# Editing a minibinder against a DUF2793 domain-containing protein

The target is a DUF2793 domain-containing protein from Pseudomonadota.

Target sequence: MPAVNDPCWRDASGVAALELPFRVTLPDGSTRTDPSQWSEDADVLAATGWARSTLTQADIDLLFPAPPAPSWLDAGYQTPDGWRLGWQADDVALLTGLYVLAARANQLGMTQPCVVTDMSGERHTLTFAEFEALMLAYGAARAAASAGGEA

Starting binder sequence: MSERERERKRRLRERIEILLRMLEGVKEGHLEAQREAERRGEEPDKDEVRDFIEEFLELRDEVAEVRRELRQ

Backbone model:
């Protein structure tokens, strides 16, 4: 990974790059290919708007963004049977949406088995009563993890 | 990971976002239909509830398929 002050290229907009583009179009409409050739001509290079420069920390942060920090959300909820339900936003959306509809179906006497998918991709078929109890535990555990995972 | 692989995964994540918005729309449409029936003092239409459930489950299955492709 490059460091602050390592050489780079900078375009007319101020954006740093480690390599020049393969193809450029000059103001006269002509094109050049192969930057090992066209960048050696100072007049051609100037016409492209690219210039030699050095990296700042801001440039490095944009070119190599840090991966997201692991979060308490990555753990998920472990059921008593040992499988895990995800706590990410999309996991919550799928589970809460299923619960809203399943609860309404149950209220109307249309109760059907509820199928949930765990973090490994395995499906688990639950009665509505089991699913409802699971969602209460899931939500309570997620709230507790959120409060304790602030660190 | 290659640039093609990064672009493939980016497209799959975008597809999940679209599907999640559609799932939210199905849920909200159901809740609005429920509120409207309650305002009118009407019994719920079980066929309508079944249709919302079926639509939700179809979209959920599409999310599962995209998640499976992301793991590849």

Every structure and binding outcome here is a computational prediction, and none has been measured in an assay.

## The patch around target Leu108 and Met110

The first design carries p.Lys46Ala/p.Val49Ala in the binder's second helix. Both original side chains rest against target Leu108 and Met110, and Lys46 also hydrogen-bonds to that leucine's backbone. Annotation for this pair: predicted to be strongly affinity-reducing.

The variant cannot be placed reliably on the target. Alanine probably leaves this hydrophobic patch poorly covered, though the effects of the two edits cannot be separated. The starting sequence remains the working design.

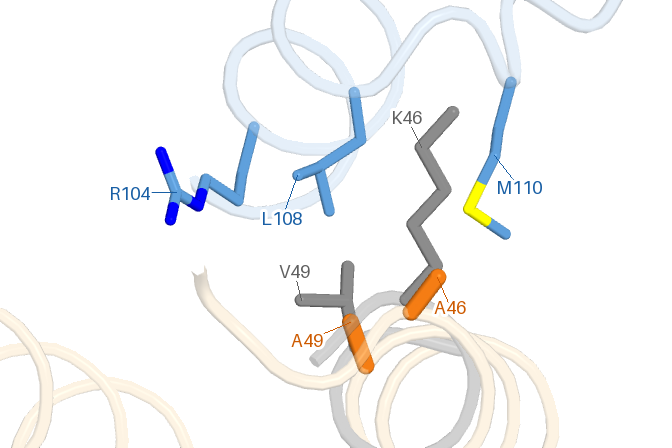
p.Lys46Ala/p.Val49Ala beside target Arg104, Leu108 and Met110, with old side chains gray, new ones orange and target residues blue. Throughout, dashed lines are the polar contacts of just the one model drawn; the text follows the consensus of the predictions, so the two can differ.

## The helix face around target Gly97

Next comes p.Phe56Leu, midway along the second helix, where the phenylalanine lies across target Gly97, Leu98 and Leu101. I'd call this edit a heavy loser for predicted binding to the target.

No dependable bound arrangement emerges, so Phe56 stays. Glycine leaves a hollow in a helix surface, and leucine may lack the reach to fill the one at target Gly97.

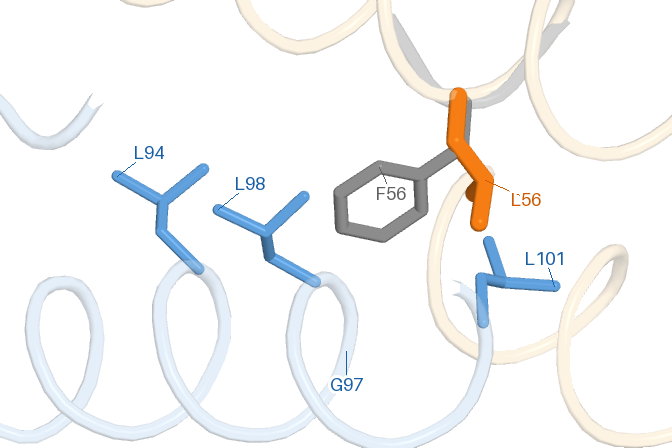
p.Phe56Leu laid onto the working design's pose, with target Leu94, Gly97, Leu98 and Leu101.

The design p.Phe56Val/p.Arg67Tyr replaces the same ring along with binder Arg67, which forms salt bridges with target Asp90 and Asp91. It seems that this variant binds the target, as modelled, far less strongly than the working design.

Its placement is uncertain, and both edits are dropped. Valine is shorter still than leucine, and tyrosine offers the aspartates no positive charge, so either could contribute.

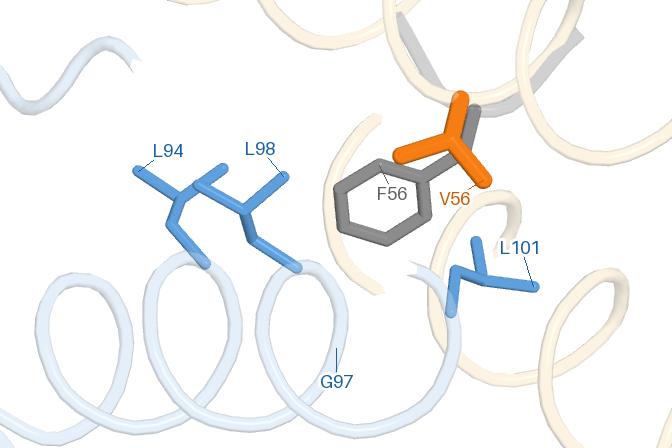
p.Phe56Val laid onto the working design's pose, with target Leu94, Gly97, Leu98 and Leu101.

## The binder's first helix, facing target Arg104 and Asp90

In p.Gln34Asp/p.Arg68Lys, the first-helix glutamine being replaced leans on target Arg104, while the second-helix arginine has no lasting target contact. Annotation for these edits: affinity-enhancing in the prediction.

Binder Asp34 keeps the contact and adds a salt bridge to target Arg104, whereas binder Lys68 stays unengaged. The new charge pair is a plausible explanation, although neither edit is tested alone. Both enter the working design.

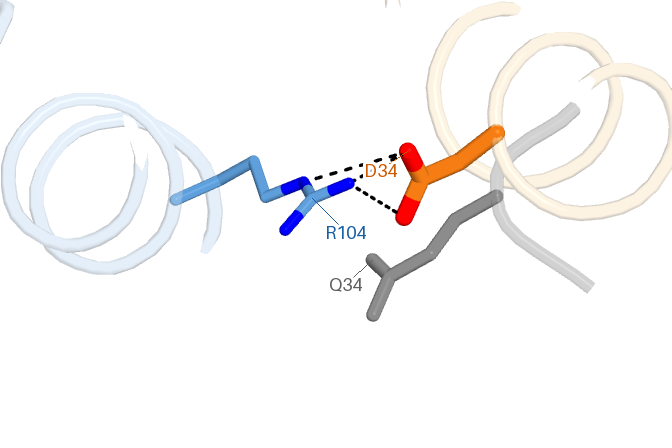
p.Gln34Asp beside target Arg104.

Earlier in the first helix, p.Leu20Ala shortens a side chain that meets target Asp90 and Leu94. I'd call it a big winner for predicted binding.

Ala20 retains only the contact with target Asp90, but its neighbors engage: binder Ile16, Leu23 and Glu24 now meet target Asp90, Leu94 and Ala93, respectively. Farther away, binder Val49 leaves target Met110. The leucine may have propped the helices apart, so that a smaller residue lets a longer stretch settle in. Ala20 is carried forward.

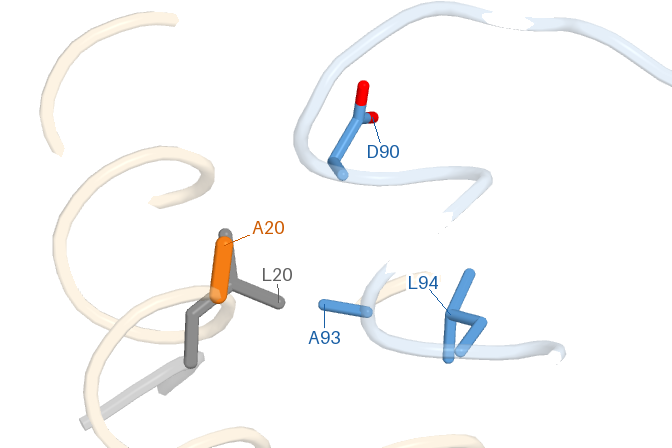
p.Leu20Ala with target Asp90, Ala93 and Leu94.

## The target's central helix and neighboring strand

The design p.Glu17Ala/p.Arg60Gln changes a first-helix glutamate with no stable target contact and a second-helix arginine. That arginine touches target Leu94 and hydrogen-bonds to the backbone of target Val115, but sits near the like charge of target Arg123. It seems that the variant's predicted binding is much weaker than the working design's.

Gln60 keeps both interactions without the repulsion, and Ala17 remains unengaged. Elsewhere, binder Arg71 gains a hydrogen bond, Val49 changes partners, and Ala20 and Glu24 lose their target contacts. These shifts do not readily explain so large a drop. The pair is set aside.

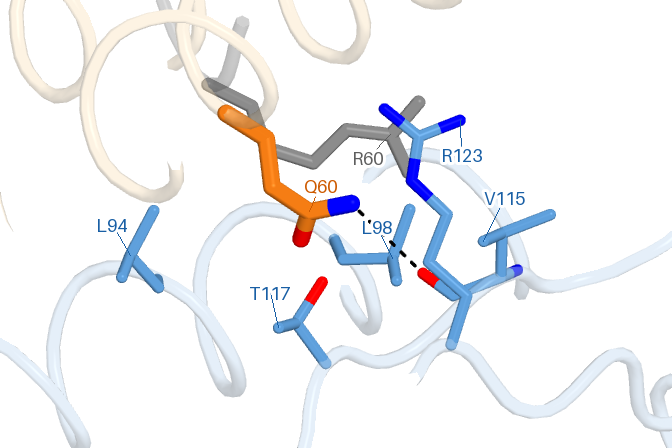
p.Arg60Gln with target Leu94, Leu98, Val115, Thr117 and Arg123.

With p.Phe56Met, a flexible chain replaces the ring that now spans target Leu94, Gly97, Leu98 and Leu101. Annotation for p.Phe56Met: computed to be affinity-reducing.

Met56 reaches only target Leu94 and Gly97. The binder's first helix gains some contacts, but its Leu31 leaves target Val100, and binder Val49 leaves target Arg104 and Leu108. In these surroundings, methionine apparently covers the hydrophobic face less fully. The working design is unchanged.

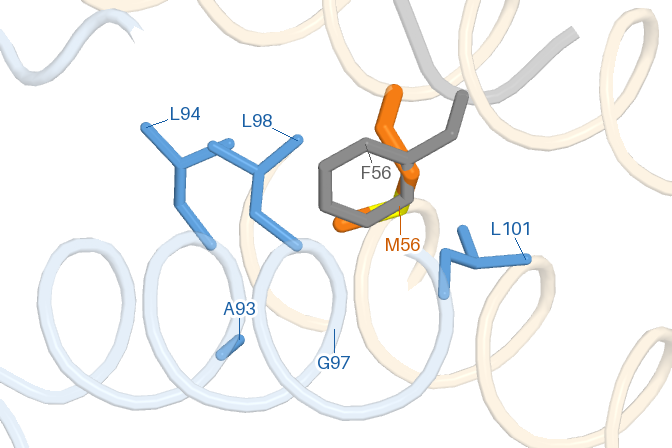
p.Phe56Met with target Ala93, Leu94, Gly97, Leu98 and Leu101.

Both binder helices change in p.Glu24Ile/p.Lys27His/p.Lys46Arg/p.Arg67Met. Beforehand, Glu24 meets target Ala93, Lys27 lies along target Gly97 and Val100, Lys46 holds target Leu108 and Met110, and Arg67 pairs with target Asp90 and Asp91. I'd call the combination a loser for modelled binding, by a wide margin.

Without a trustworthy pose, new contacts cannot be read. Removing the charge at binder position 67 is one possible cause among several. None of the edits is kept.

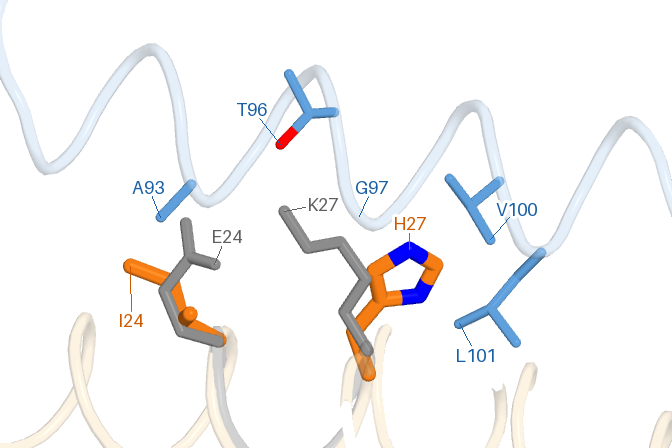
p.Glu24Ile/p.Lys27His laid onto the working design's pose, near target Ala93, Thr96, Gly97, Val100 and Leu101.

Now consider p.Leu23Ala/p.Phe52Lys/p.Phe56Met/p.Arg60Gln. Binder Leu23 touches target Leu94, Phe52 only grazes target Leu101, Phe56 covers the face around target Gly97, and Arg60 reaches target Leu94 and Val115. It seems that this variant binds more strongly than the working design in the prediction.

Ala23 makes only glancing contact, while Lys52 settles against target Leu101. Met56 now spans target Leu94, Gly97, Leu98 and Leu101, and binder Leu57 gains target Leu98. Gln60 lies against target Val116 and Thr117 and hydrogen-bonds to the backbone of target Val115 and Thr117, a natural role for an amide beside a strand.

All four edits join the working design, including two that appeared in losing designs. Perhaps trimming binder Leu23 lets the others sit differently, but no single edit can take the credit.

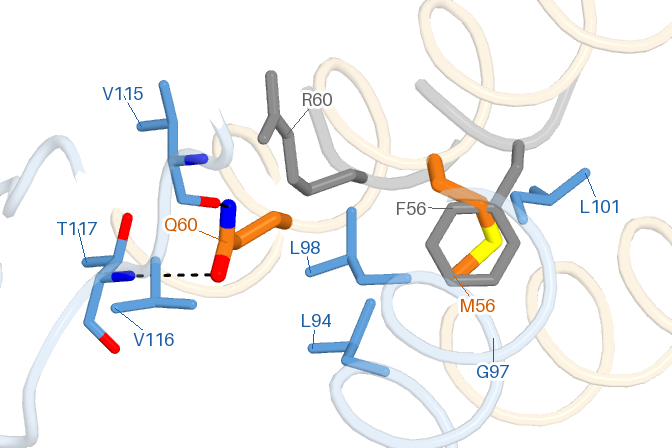
p.Phe56Met/p.Arg60Gln with target Leu94, Gly97, Leu98, Leu101, Val115, Val116 and Thr117.

## Along the target helix from Asp90 to Ala105

The design p.Ile16Val/p.Asp34Asn/p.Val49Lys/p.Arg67Gln alters both ends of the interface. Binder Ile16 touches target Asp90, and Val49 touches target Ala105 and Met110. Binder Asp34 pairs with target Arg104, as Arg67 does with target Asp90 and Asp91. Annotation for this set: expected to be sharply affinity-reducing.

No reliable complex emerges, and the set is discarded. Neutralizing the salt-bridging residues and putting a charge on a hydrophobic patch could each be costly.

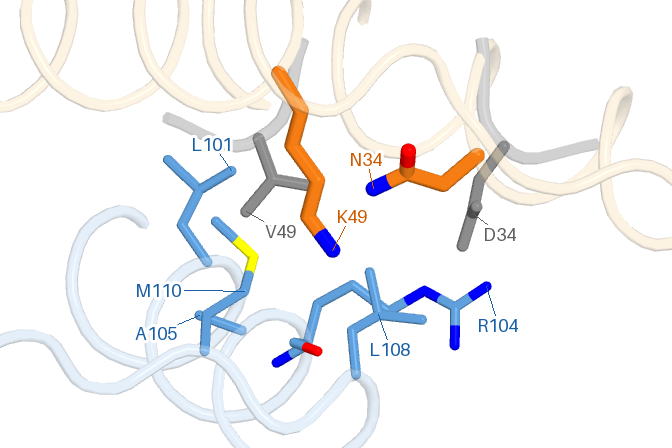
p.Asp34Asn/p.Val49Lys laid onto the working design's pose, near target Leu101, Arg104, Ala105, Leu108 and Met110.

In the first helix, p.His30Tyr exchanges a ring that rests on target Leu101 and Arg104. I'd call this edit neutral for predicted binding.

Tyr30 has the same partners, and binder Leu31 regains target Val100 without evident benefit. Either ring appears to cover this spot adequately. His30 stays.

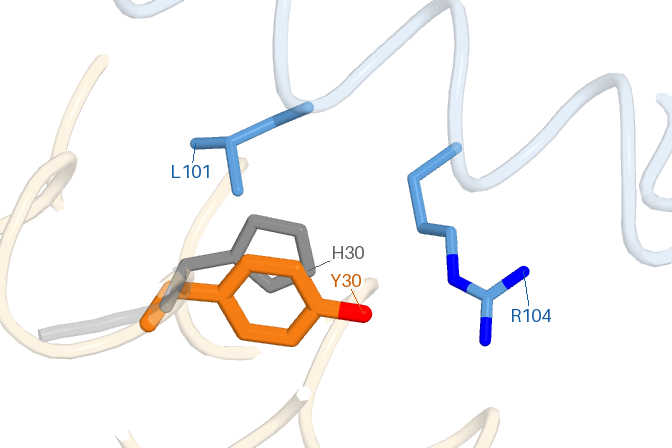
p.His30Tyr beside target Leu101 and Arg104, with the old binder laid onto the new pose.

Next is p.His30Phe/p.Lys52Phe/p.Met56Tyr/p.Leu57Tyr. Binder His30 meets target Leu101 and Arg104, Lys52 shares that leucine, Met56 covers the face around target Gly97, and Leu57 touches target Leu98. It seems that this variant, as computed, binds less strongly than the working design.

Phe30 keeps its partners, while Phe52 only brushes target Leu101. Tyr56 adds hydrogen bonds to the backbone of target Leu94 and Leu98, and Tyr57 to that of target Pro113 and Val115. Despite further gains elsewhere, binder Glu24, Val49 and Gln60 lose contacts. The added bulk may disturb the fit more than the new bonds repay, and the edits are dropped.

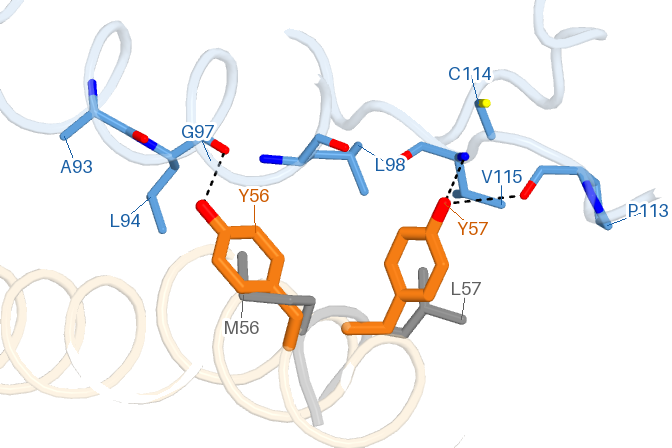
p.Met56Tyr/p.Leu57Tyr near target Leu94, Gly97, Leu98, Pro113 and Val115, with the old binder laid onto the new pose.

The design p.Lys52Phe/p.Met56Trp again replaces the lysine on target Leu101 and the methionine over target Gly97. Annotation for the pair: strongly affinity-reducing, as modelled.

Phe52 scarcely reaches target Leu101. Trp56 keeps the methionine's partners and hydrogen-bonds to the backbone of target Leu94, but binder Ala20, Glu24 and Lys27 lose target Asp90, Ala93 and Gly97, respectively. The large indole may wedge the binder's first helix away. Neither edit is retained.

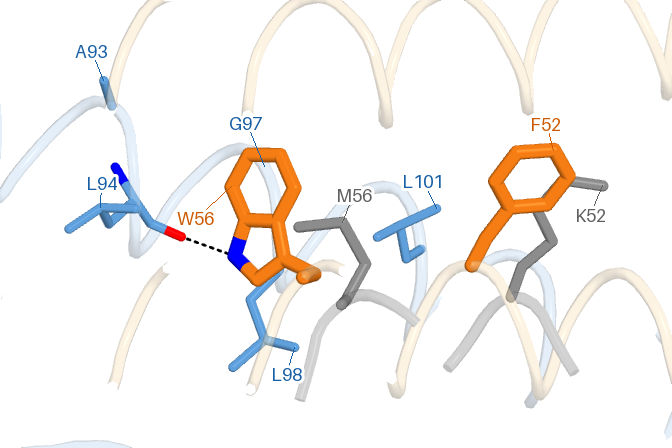
p.Lys52Phe/p.Met56Trp with target Ala93, Leu94, Gly97, Leu98 and Leu101.

Then p.Lys52Phe comes alone, changing just the side chain against target Leu101. I'd call it neutral for computed binding.

Phe52 maintains that contact, and binder Glu43 picks up target Leu108. Lysine's hydrocarbon stem and a phenyl ring apparently serve equally well, which points to Trp56 as the main liability in the previous design. The working design keeps Lys52.

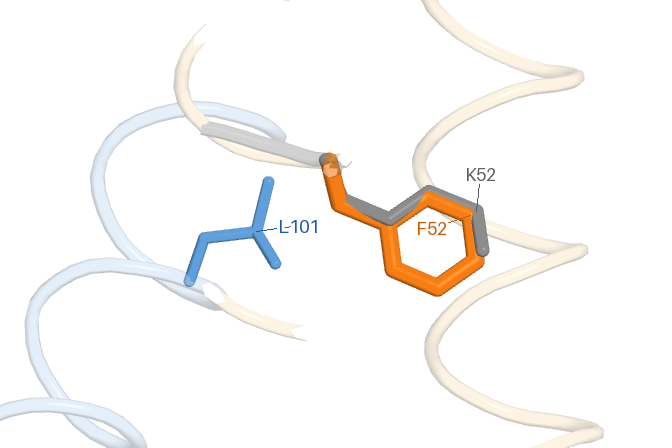
p.Lys52Phe beside target Leu101.

## The edges of the interface

The design p.Pro44Ile/p.Leu57Lys/p.Gln60Met/p.Arg71Tyr runs from the binder's loop to the end of its second helix. Pro44 rests on target Arg104 and Leu108, and Leu57 on target Leu98. Gln60 hydrogen-bonds to the backbone of target Val115 and Thr117, and Arg71 to that of target Met119 and Ser120. It seems that predicted binding is weaker for this variant than for the working design.

Ile44 keeps only target Leu108, and Lys57 has no persistent partner. Met60 touches target Leu94, Val116 and Thr117, with a backbone hydrogen bond to the threonine, while Tyr71 meets the arginine's former partners without bonding. Lost hydrogen bonds and poorer cover of target Leu98 may both matter. The set is not adopted.

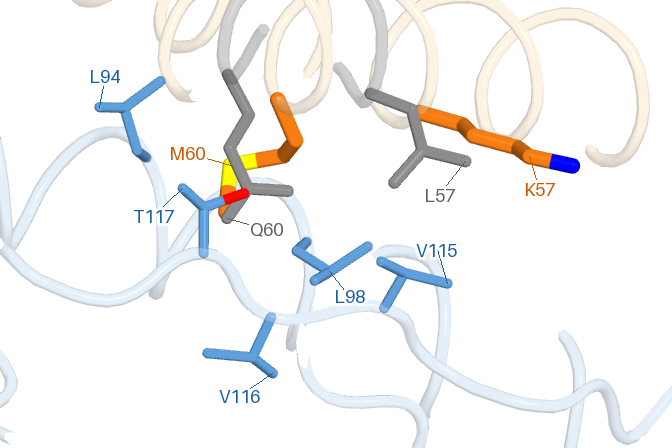
p.Leu57Lys/p.Gln60Met with target Leu94, Leu98, Val115, Val116 and Thr117.

The edit p.Arg67Lys swaps the second-helix residue paired with target Asp90 and Asp91. Annotation for p.Arg67Lys: predicted to be affinity-neutral.

Lys67 preserves the salt bridges, though binder Met56 slips off target Leu94. Positive charge probably matters more here than the shape of the group carrying it. Arg67 stays.

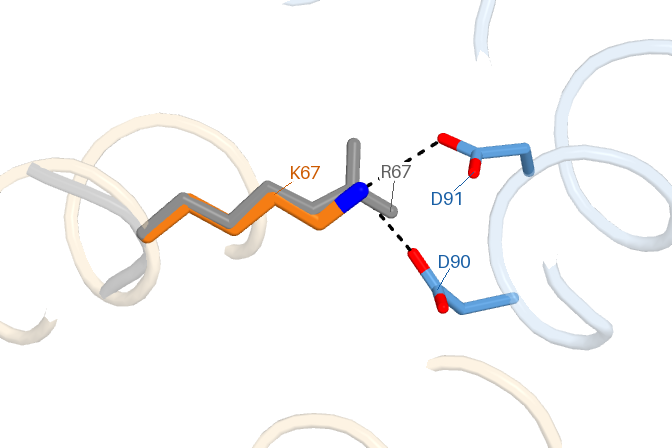
p.Arg67Lys beside target Asp90 and Asp91.

Near the start of the second helix, p.Val49Trp enlarges a side chain tucked against target Ala105 and Met110. I'd call this edit a major loser for predicted binding.

Trp49 keeps those partners and adds contact with target Leu101, including a hydrogen bond to its backbone. However, binder His30, Arg50 and Lys52 lose target Arg104, Met110 and Leu101, respectively. The ring likely crowds out its neighbors, and Val49 is retained.

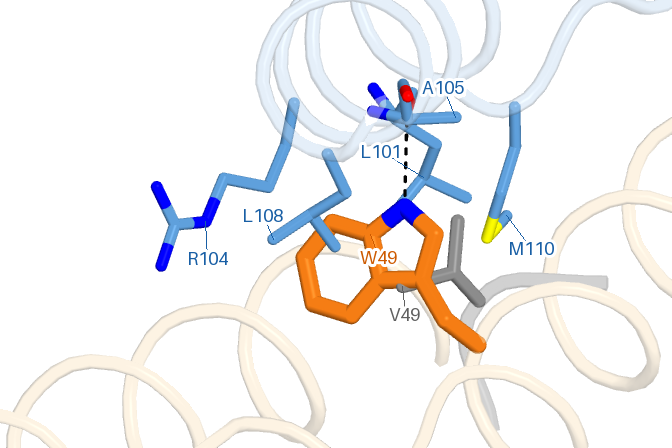
p.Val49Trp with target Leu101, Arg104, Ala105, Leu108 and Met110.

## The whole interface

The best design overall is p.Leu20Ala/p.Leu23Ala/p.Gln34Asp/p.Phe52Lys/p.Phe56Met/p.Arg60Gln/p.Arg68Lys. Its interface is modelled with confidence, and its predicted binding is far stronger than that of the starting binder.

Final binder sequence: MSERERERKRRLRERIEILARMAEGVKEGHLEADREAERRGEEPDKDEVRDKIEEMLELQDEVAEVRKELRQ

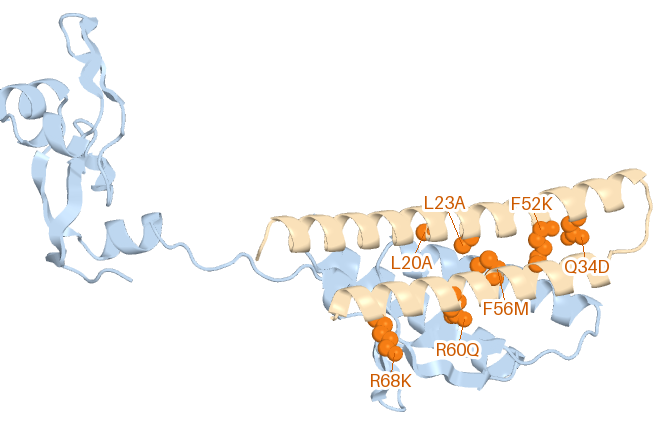
The whole final complex, with the target pale blue, the binder pale orange and side chains that differ from the start as orange spheres.

The predictions favor a closely fitted hydrophobic center over target Leu94, Gly97, Leu98 and Leu101. Binder position 56 does best with phenylalanine or methionine, depending on its surroundings, and is flanked by binder Ile53, Leu57 and Val63. Alanine is favored at binder position 20 and compact valine at 49, while 30 accepts histidine or tyrosine and 52 accepts lysine or phenylalanine.

Around that center, the favored designs match the target's charges: binder Asp34 faces target Arg104, binder Asp61 faces target Arg123, and arginine or lysine at binder position 67 faces target Asp90 and Asp91. Binder Lys46, Gln60 and Arg71 supply hydrogen bonds to the target's backbone, though their separate contributions are untested.

The predictions argue against short branched residues at binder position 56, against tryptophan at 49 or 56 and, less directly, against removing the salt bridges. They favor side chains that let both binder helices lie against the target over larger ones that gain contacts at their neighbors' expense.